# Nanobody design against a putative gamma-glutamylcyclotransferase from Halobacteria

Target sequence: MDVFVYGTLTDPERVASVVSAYEFLAEATLHGLHRVDGRYPTLAPGGTVSGRVLRTQEVEALDAYEGVETGLYVRVSVPRDTPESDAAVAVYVGDPNSLGADAEWPGRGSFPERVRRFVRENEVVVRTRE

Starting nanobody, numbered sequentially along the chain: QVKLQQSGGGLVQPGGSLRLSCAASESLSSFLVLGWYRQAPGNQRELVATIMTSGSTKYADSVKGRFTISRDNAKNTVYLQMNNLEPGDTAVYYCNLFNRDEDGNNIHYWGQGTQVTVSS

In silico complex, binder last:
Amino acid sequence: MDVFVYGTLTDPERVASVVSAYEFLAEATLHGLHRVDGRYPTLAPGGTVSGRVLRTQEVEALDAYEGVETGLYVRVSVPRDTPESDAAVAVYVGDPNSLGADAEWPGRGSFPERVRRFVRENEVVVRTRE
Amino acid sequence: QVKLQQSGGGLVQPGGSLRLSCAASESLSSFLVLGWYRQAPGNQRELVATIMTSGSTKYADSVKGRFTISRDNAKNTVYLQMNNLEPGDTAVYYCNLFNRDEDGNNIHYWGQGTQVTVSS
Repeated sequence: MDVFVYGTLTDPERVASVVSAYEFLAEATLHGLHRVDGRYPTLAPGGTVSGRVLRTQEVEALDAYEGVETGLYVRVSVPRDTPESDAAVAVYVGDPNSLGADAEWPGRGSFPERVRRFVRENEVVVRTRE
Repeated sequence: QVKLQQSGGGLVQPGGSLRLSCAASESLSSFLVLGWYRQAPGNQRELVATIMTSGSTKYADSVKGRFTISRDNAKNTVYLQMNNLEPGDTAVYYCNLFNRDEDGNNIHYWGQGTQVTVSS
């Protein structure tokens, strides 16, 4: 799985504490979302954010670290904006109220449903820096 | 350290109700996620419900519509209201408060467990 990271998982020491095998593939920019800070970083609609693409097979370890089971972060798929690859990139988005972050997601439904709808409808994409 | 004291539970007939309580030694706002788990004999511990500061809740499919998680910040207490109980709800129930330490490691604080038994 390839993951766009923009917070604590941009640090190689943090990644090494969470997964046993990984690779940082590239620096990248996520378009259509921007970083907001709370207890931990999350994302909000609009703008851009710089980060890195992380490759690992240890999806369950990343999900556990991000608290996906509890609903603290949601993992969503975002397309890449490159002609060489159509493979999606995962992005973790945290619940802004639990994190104390200033973010509001439009629409109806649960936080995960609002995030997934926004990503689908607003052409949110990851672009690798070169 | 954080201390959790659970109360409630016991023996109840099918269709009955119980309310579980979990009092924390610290403010509930100090934690990222509040929740309830359960473990039946011979099974792994499973998530039952969580509640976040946003008021967002998450429930296991097996308990949706029957269980309600809530919080009282003034009493530092998390509740699980269990209605229309079934024999399959028989388990030890654990409250859980989730946080991260200063080094970014995940920390789960567990209550002592409360037995719930549903039998005719």

All structures and binding outcomes described here were computed, and none was measured.

## The CDR1 and CDR2 contact surface

The first variant, p.Leu32Ile + p.Ser54Asp + p.Asp103Gly, was a far poorer predicted binder than the starting nanobody. Originally, Leu32 lay against the target's Arg39 and Leu72, Ser54 against its Asn97, and the Asp103 backbone hydrogen-bonded to its Arg14. The variant could not be placed reliably, so no single swap could be blamed, and the start remained the working design.

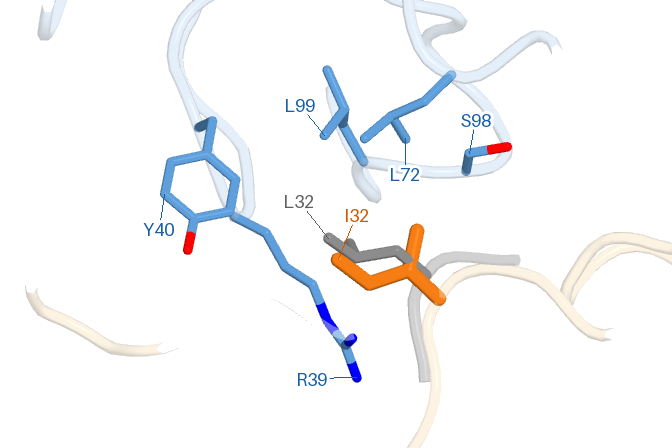
The p.Leu32Ile swap near target Arg39, Tyr40 and Leu72, with the old side chain gray, the new one orange and target residues blue. Each close-up shows one of several predicted models, with close polar atoms joined by dashes; the text goes by what most predictions agree on, which may be fewer bonds.

With p.Ser30Gln + p.Met52Leu + p.Lys58Arg, the modelled interface improved. In CDR2, Arg58 kept the lysine's hydrogen bond to the target's Glu69 backbone, added one to the Val68 backbone and rested on Thr70 and Gly71. Arginine's broad guanidinium group plausibly suited this run of backbone, although its effect was not isolated. Leu52 retained the target's Gly71 and Ser98 but gave up Leu72 and Asp95, while Gln30 preserved a backbone bond to Arg39. All three swaps were carried forward.

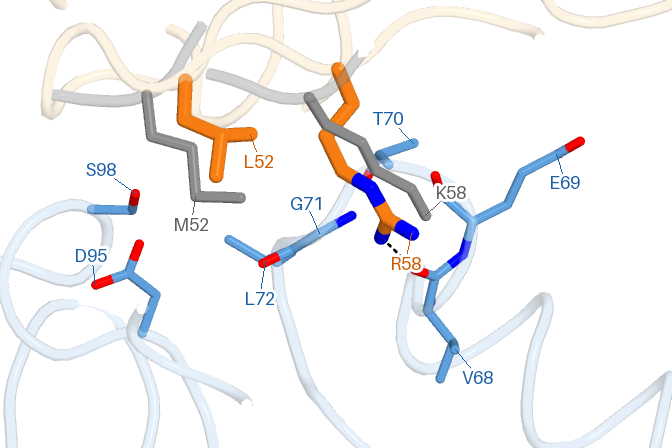
The p.Met52Leu and p.Lys58Arg swaps beside target Val68 to Leu72, Asp95 and Ser98.

The modelled interface deteriorated sharply with p.Phe31Trp + p.Thr50His + p.Asp101Met, which were dropped. Phe31 had only grazed the target's Arg39, Thr50 had nestled against Thr70 and bonded to its backbone, and the Asp101 backbone had bonded to Tyr40. No dependable pose emerged. Crowding by a histidine ring at position 50 was one possible cause.

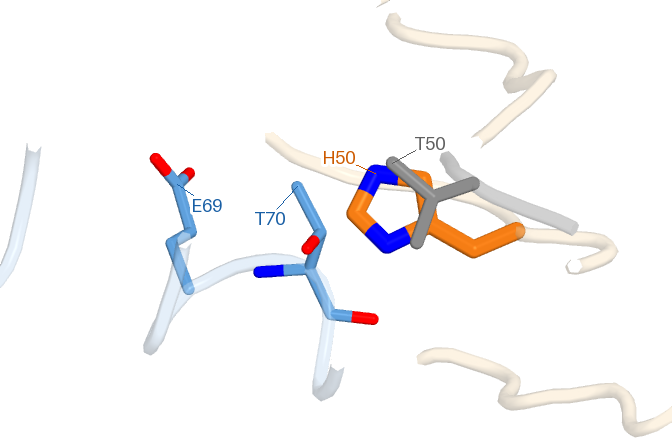
The p.Thr50His swap next to target Glu69 and Thr70.

On its own, p.Leu32Ile gave a better predicted binder and joined the working design. In CDR1, Leu32 had by now been touching the target's Arg39 and Tyr40; isoleucine held these and also reached Leu72 and Leu99. Branching closer to the backbone probably fitted this largely hydrophobic patch better. The binder's Thr53 also gained a hydrogen bond to the target's Ser98 backbone. This cast suspicion on the other swaps in the first variant, although the background had since changed.

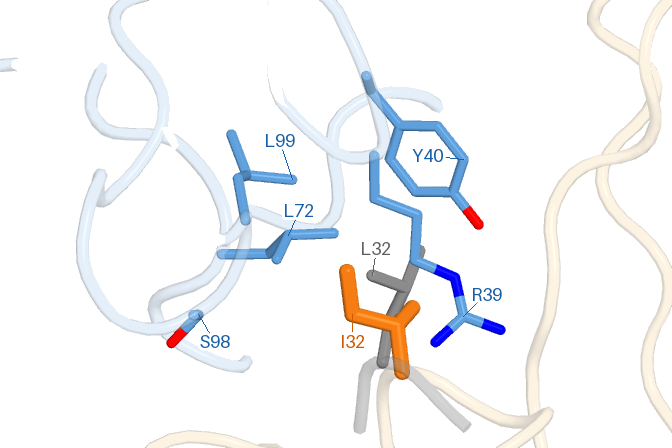
The p.Leu32Ile swap among target Arg39, Tyr40, Leu72, Ser98 and Leu99.

A much poorer predicted binder resulted from p.Arg58Tyr + p.Asp103Glu + p.Gly104Leu, and it was set aside without a trustworthy pose. Tyrosine could hardly have reproduced the bonds from Arg58 to the target's Val68 and Glu69 backbone. In CDR3, the backbones of Asp103 and Gly104 had bonded to the target's Arg14 and Tyr65, respectively, and replacing the flexible glycine may have strained that turn.

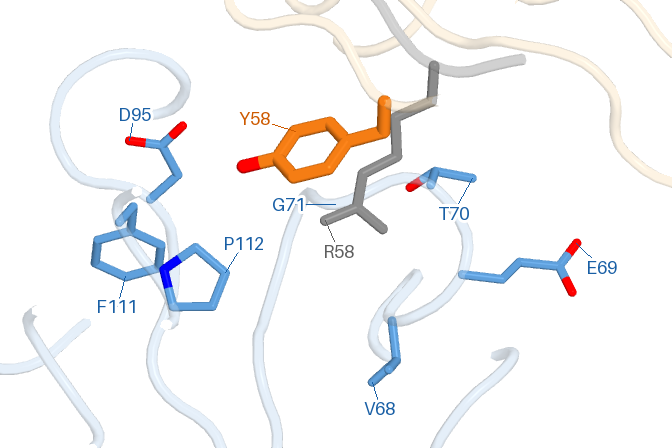
The p.Arg58Tyr swap near target Val68, Glu69, Thr70 and Gly71.

The single swap p.Leu52Asn made the modelled interface deteriorate severely, so leucine stayed. Its only steady partner had been the target's Ser98, yet asparagine left no credible pose. That modest contact did not explain so large a loss; perhaps a nonpolar side chain here helped CDR2 hold its shape.

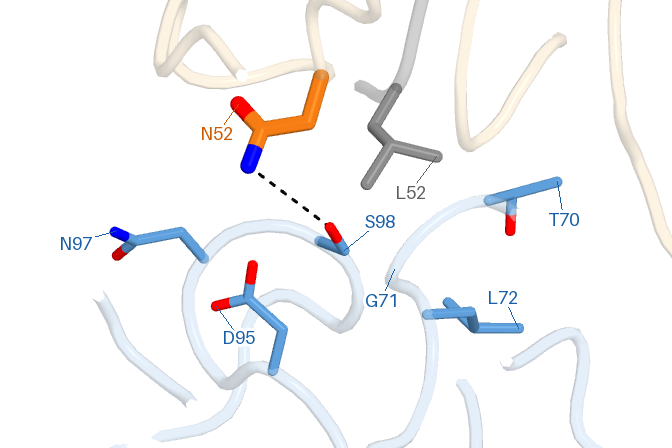
The p.Leu52Asn swap near target Gly71, Leu72, Asp95 and Ser98.

## CDR3 and the neighboring loops

The pair p.Val33Leu + p.Arg100His was a far poorer predicted binder and was not kept. Val33 had sat on the target's Thr70. Arg100 had lain against Tyr40 and Tyr65, made hydrogen bonds with both and formed a salt bridge with Glu66. Histidine, shorter and mostly uncharged, was unlikely to maintain that network, but without a reliable pose the two swaps could not be separated.

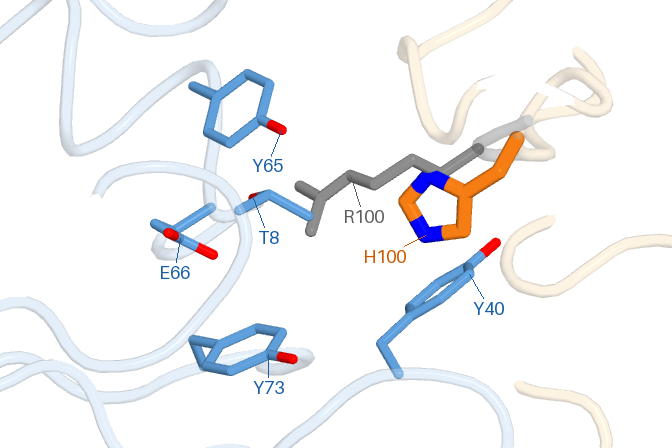
The p.Arg100His swap laid onto the earlier design's pose, near target Tyr40, Tyr65 and Glu66.

With p.Arg100Phe + p.Asp103Leu, the modelled interface deteriorated greatly, and both swaps were discarded. Phe100 still leaned on the target's Tyr40 but lost arginine's hydrogen bonds, its Tyr65 contact and the Glu66 salt bridge. Leu103 kept the backbone bond to the target's Arg14. The pattern pointed toward position 100, where a nonpolar ring could not replace a charged hydrogen-bond donor.

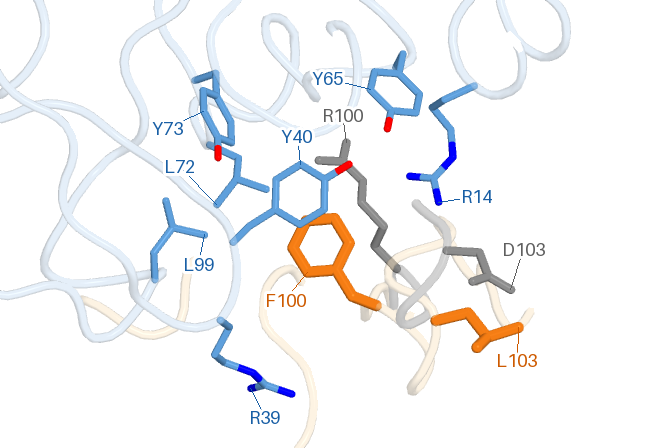
The p.Arg100Phe and p.Asp103Leu swaps with target Arg14, Tyr40 and Tyr65.

Combining p.Ile32Phe + p.Thr53Ser produced a much poorer predicted binder, leaving the working design unchanged. Phe32 touched the same target residues as isoleucine, whereas Ser53 lost the bond to the target's Ser98 backbone and merely brushed Asn97 and Ser98. The binder's Arg58 also let go of the target's Glu69 backbone. Either a bulkier residue at 32 or a smaller one at 53 might have unseated CDR2.

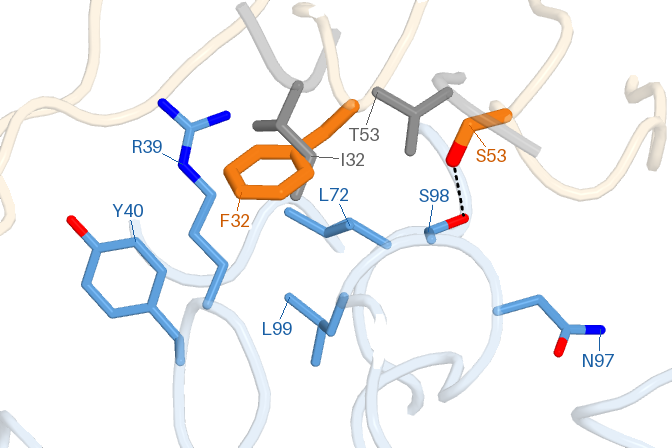
The p.Ile32Phe and p.Thr53Ser swaps near target Arg39, Tyr40, Leu72, Asn97 and Ser98.

The CDR2 variant p.Thr50His + p.Ser54Leu + p.Arg58Trp was also a far poorer predicted binder and went no further. Thr50 had touched the target's Thr70, Ser54 had hydrogen-bonded to Ser98, and Arg58 had held the backbone of Val68 and Glu69. No convincing pose remained. Added bulk and lost hydrogen bonds were both plausible causes.

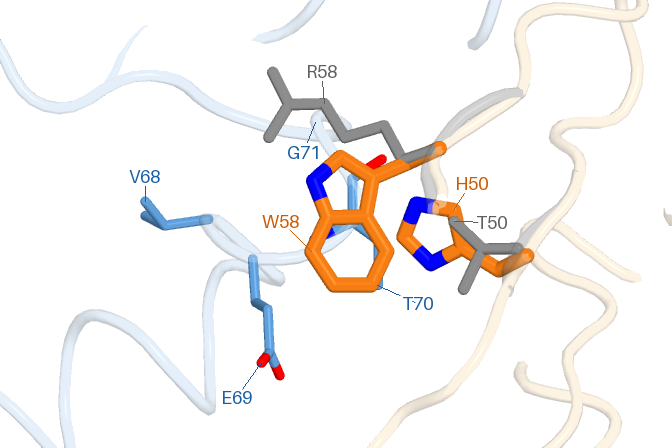
The p.Arg58Trp and p.Thr50His swaps laid onto the earlier design's pose, beside target Val68 to Gly71.

The modelled interface improved with p.Ser29Leu + p.Asn105Tyr, and both entered the working design. Leu29 kept serine's backbone bond to the target's Arg39. In CDR3, Tyr105 preserved asparagine's hydrogen bond to the target's Arg14 and added packing against Arg14 and Ser17. An aromatic ring covering this helix was the likelier source of the gain, which came even though the binder's Asn99 lost its bonds to the target's Arg39 and Tyr40.

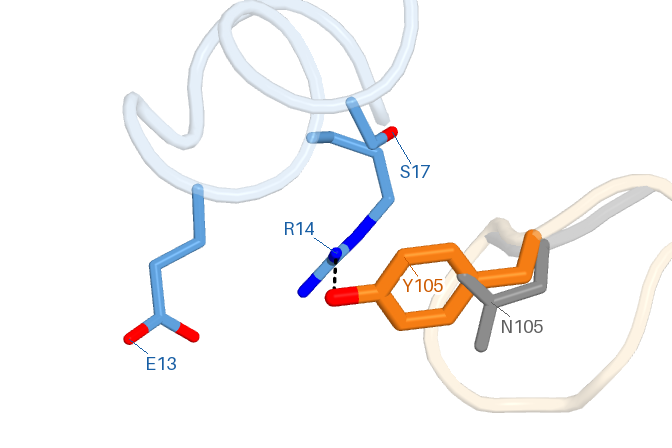
The p.Asn105Tyr swap beside target Glu13, Arg14 and Ser17.

After p.Val33Ile + p.Asp101Ser, the modelled interface was essentially unchanged, and neither swap was adopted. Ile33 extended valine's contact with the target's Thr70 to include Leu72, while position 101 had no consistent partner before or after. The extra hydrophobic contact brought no net benefit in this pairing.

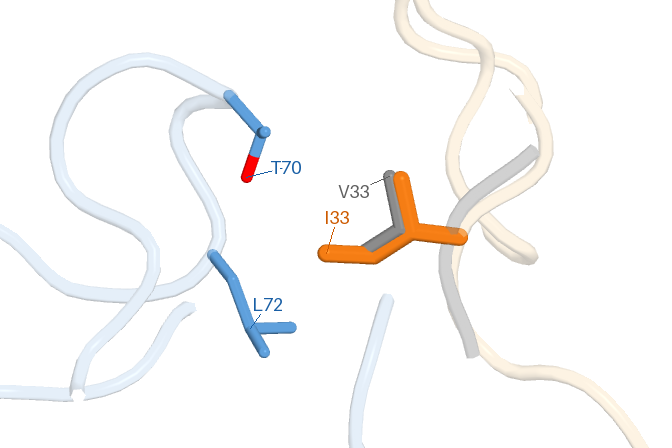
The p.Val33Ile swap next to target Thr70 and Leu72.

Alone, p.Asn106Arg made a far poorer predicted binder, so asparagine was retained. This CDR3 residue had rested on the target's Tyr65 and hydrogen-bonded to its backbone. With arginine, no reliable placement was found, suggesting that a long, charged side chain could not be accommodated where the compact amide had fitted.

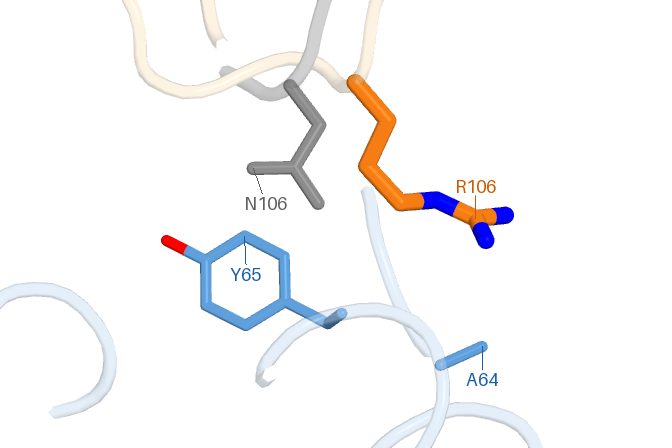
The p.Asn106Arg swap beside target Ala64 and Tyr65.

The modelled interface deteriorated heavily with p.Gln30Tyr + p.Val33Leu + p.Arg100His, which yielded no dependable pose and were dropped. Gln30 had bonded through its backbone to the target's Arg39, Val33 had touched Thr70, and Arg100 had engaged Tyr40, Tyr65 and Glu66. Because the last two swaps had already fared badly together, little could be inferred about Tyr30.

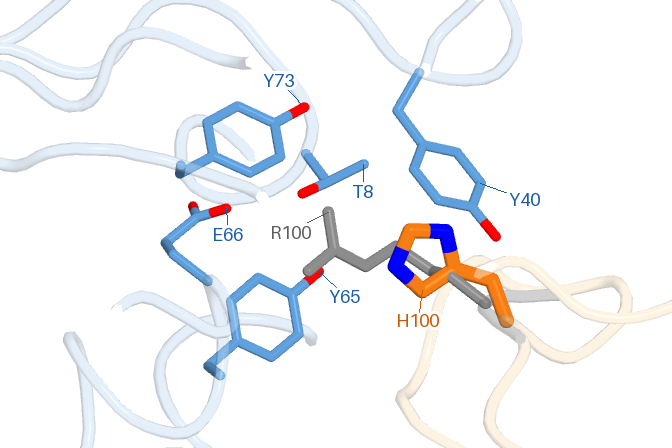
The p.Arg100His swap laid onto the earlier design's pose, with target Tyr40, Tyr65, Glu66 and Tyr73.

## Around the target's Thr70, Ser98 and Arg14

The variant p.Val33Arg + p.Ser54Thr was a much poorer predicted binder and was set aside. Val33 had packed against the target's Thr70, and Ser54 had fitted against Asn97 and Ser98, bonding to the latter. With no credible pose, the cause stayed uncertain: arginine brought length and charge to a nonpolar contact, while threonine added a methyl group at a possibly tight spot.

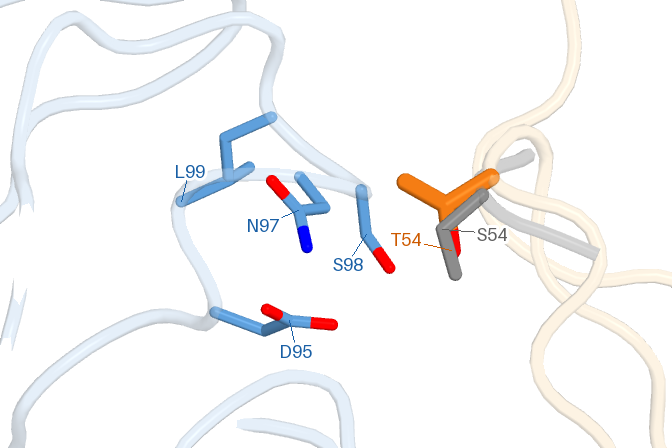
The p.Ser54Thr swap laid onto the earlier design's pose, near target Asp95, Asn97, Ser98 and Leu99.

A better predicted binder came from p.Val33Ile + p.Thr53Ile, which became the working design. Ile33 again reached the target's Leu72 as well as Thr70. Ile53 traded threonine's hydrogen bond to the target's Ser98 backbone for packing on that residue. Since Ile33 had brought no net gain alongside Ser101, the larger nonpolar side chain at 53 may have mattered more, though it was never tested alone.

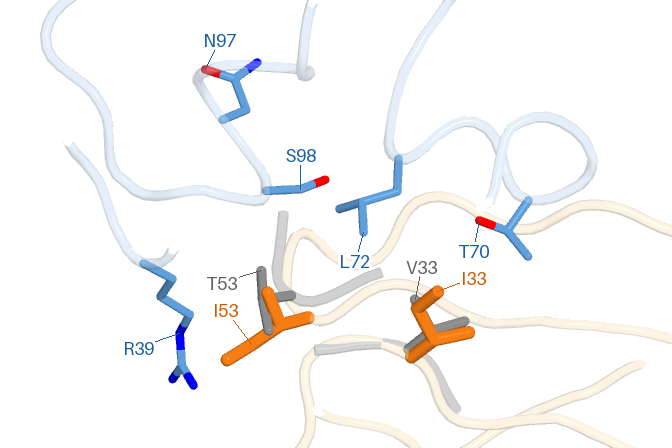
The p.Val33Ile and p.Thr53Ile swaps near target Thr70, Leu72, Asn97 and Ser98.

With p.Ser54Asn, the modelled interface deteriorated, and serine stayed. Asparagine touched the target's Asn97 and Ser98 and hydrogen-bonded to Ser98, just as serine had, so the contacts did not account for the decline. A preference for a very small side chain would fit this result and the earlier variants carrying aspartate, leucine or threonine here.

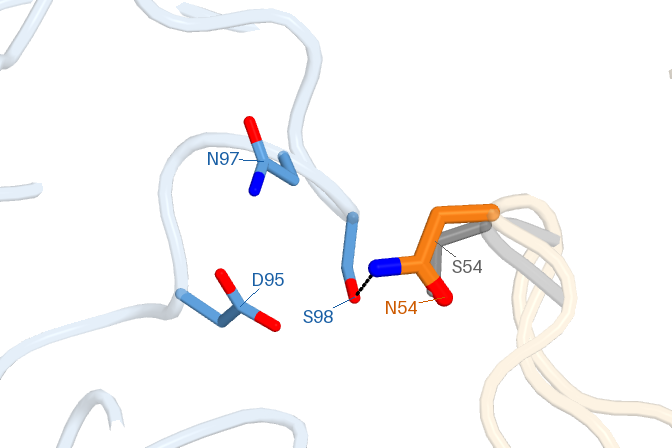
The p.Ser54Asn swap beside target Asp95, Asn97 and Ser98.

The swap p.Asp103Asn gave a predicted binder of about equal standing and was not adopted. Both residues bonded to the target's Arg14 through their own backbone, which probably explained why removing the negative charge mattered so little.

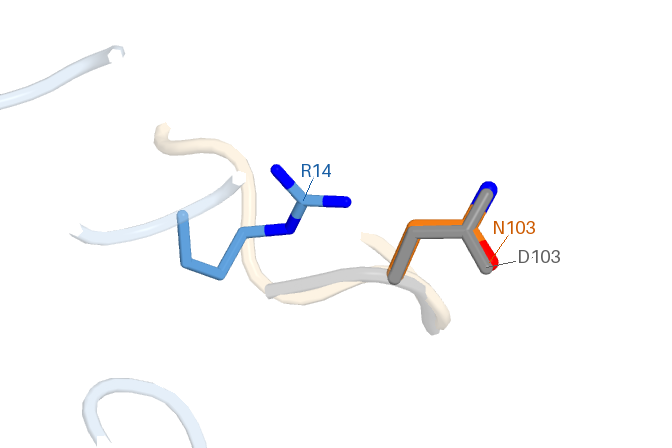
The p.Asp103Asn swap next to target Arg14.

## The whole interface

The best design overall carried p.Ser29Leu + p.Ser30Gln + p.Leu32Ile + p.Val33Ile + p.Met52Leu + p.Thr53Ile + p.Lys58Arg + p.Asn105Tyr. It was a far better predicted binder than the start, and its interface was modelled with confidence.

Its sequence: QVKLQQSGGGLVQPGGSLRLSCAASESLLQFIILGWYRQAPGNQRELVATILISGSTRYADSVKGRFTISRDNAKNTVYLQMNNLEPGDTAVYYCNLFNRDEDGYNIHYWGQGTQVTVSS

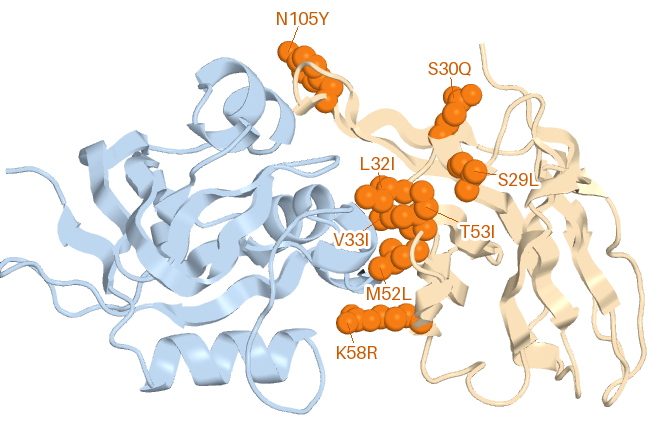
The whole final complex, with the target pale blue, the binder pale orange and side chains that differ from the start shown as orange spheres.

In CDR3, the predictions favored Arg100 spanning the target's Tyr40, Tyr65 and Glu66, the compact polar Asn106 against Tyr65, and an aromatic Tyr105 over Arg14 and Ser17. Binder positions 103 and 104 contributed through their backbones, and 103 accepted either aspartate or asparagine.

In CDR1, they favored branched hydrophobic side chains, with Ile32 on the target's Arg39, Tyr40 and Leu72, and Ile33 on Thr70 and Leu72. CDR2 did best with Arg58 bonding to the target's Val68 and Glu69 backbone, a small Thr50 beside Thr70, and nonpolar Leu52 and Ile53 followed by a small, hydrogen-bonding Ser54 at the target's Asn97 and Ser98.

The clearest swaps to avoid, each unfavorable in the predictions when made alone, were asparagine at binder position 52 or 54 and arginine at 106. Replacing Arg100, putting rings at 32, 50 or 58, and placing leucine or arginine at 33 were also disfavored, though only ever in combination with other swaps.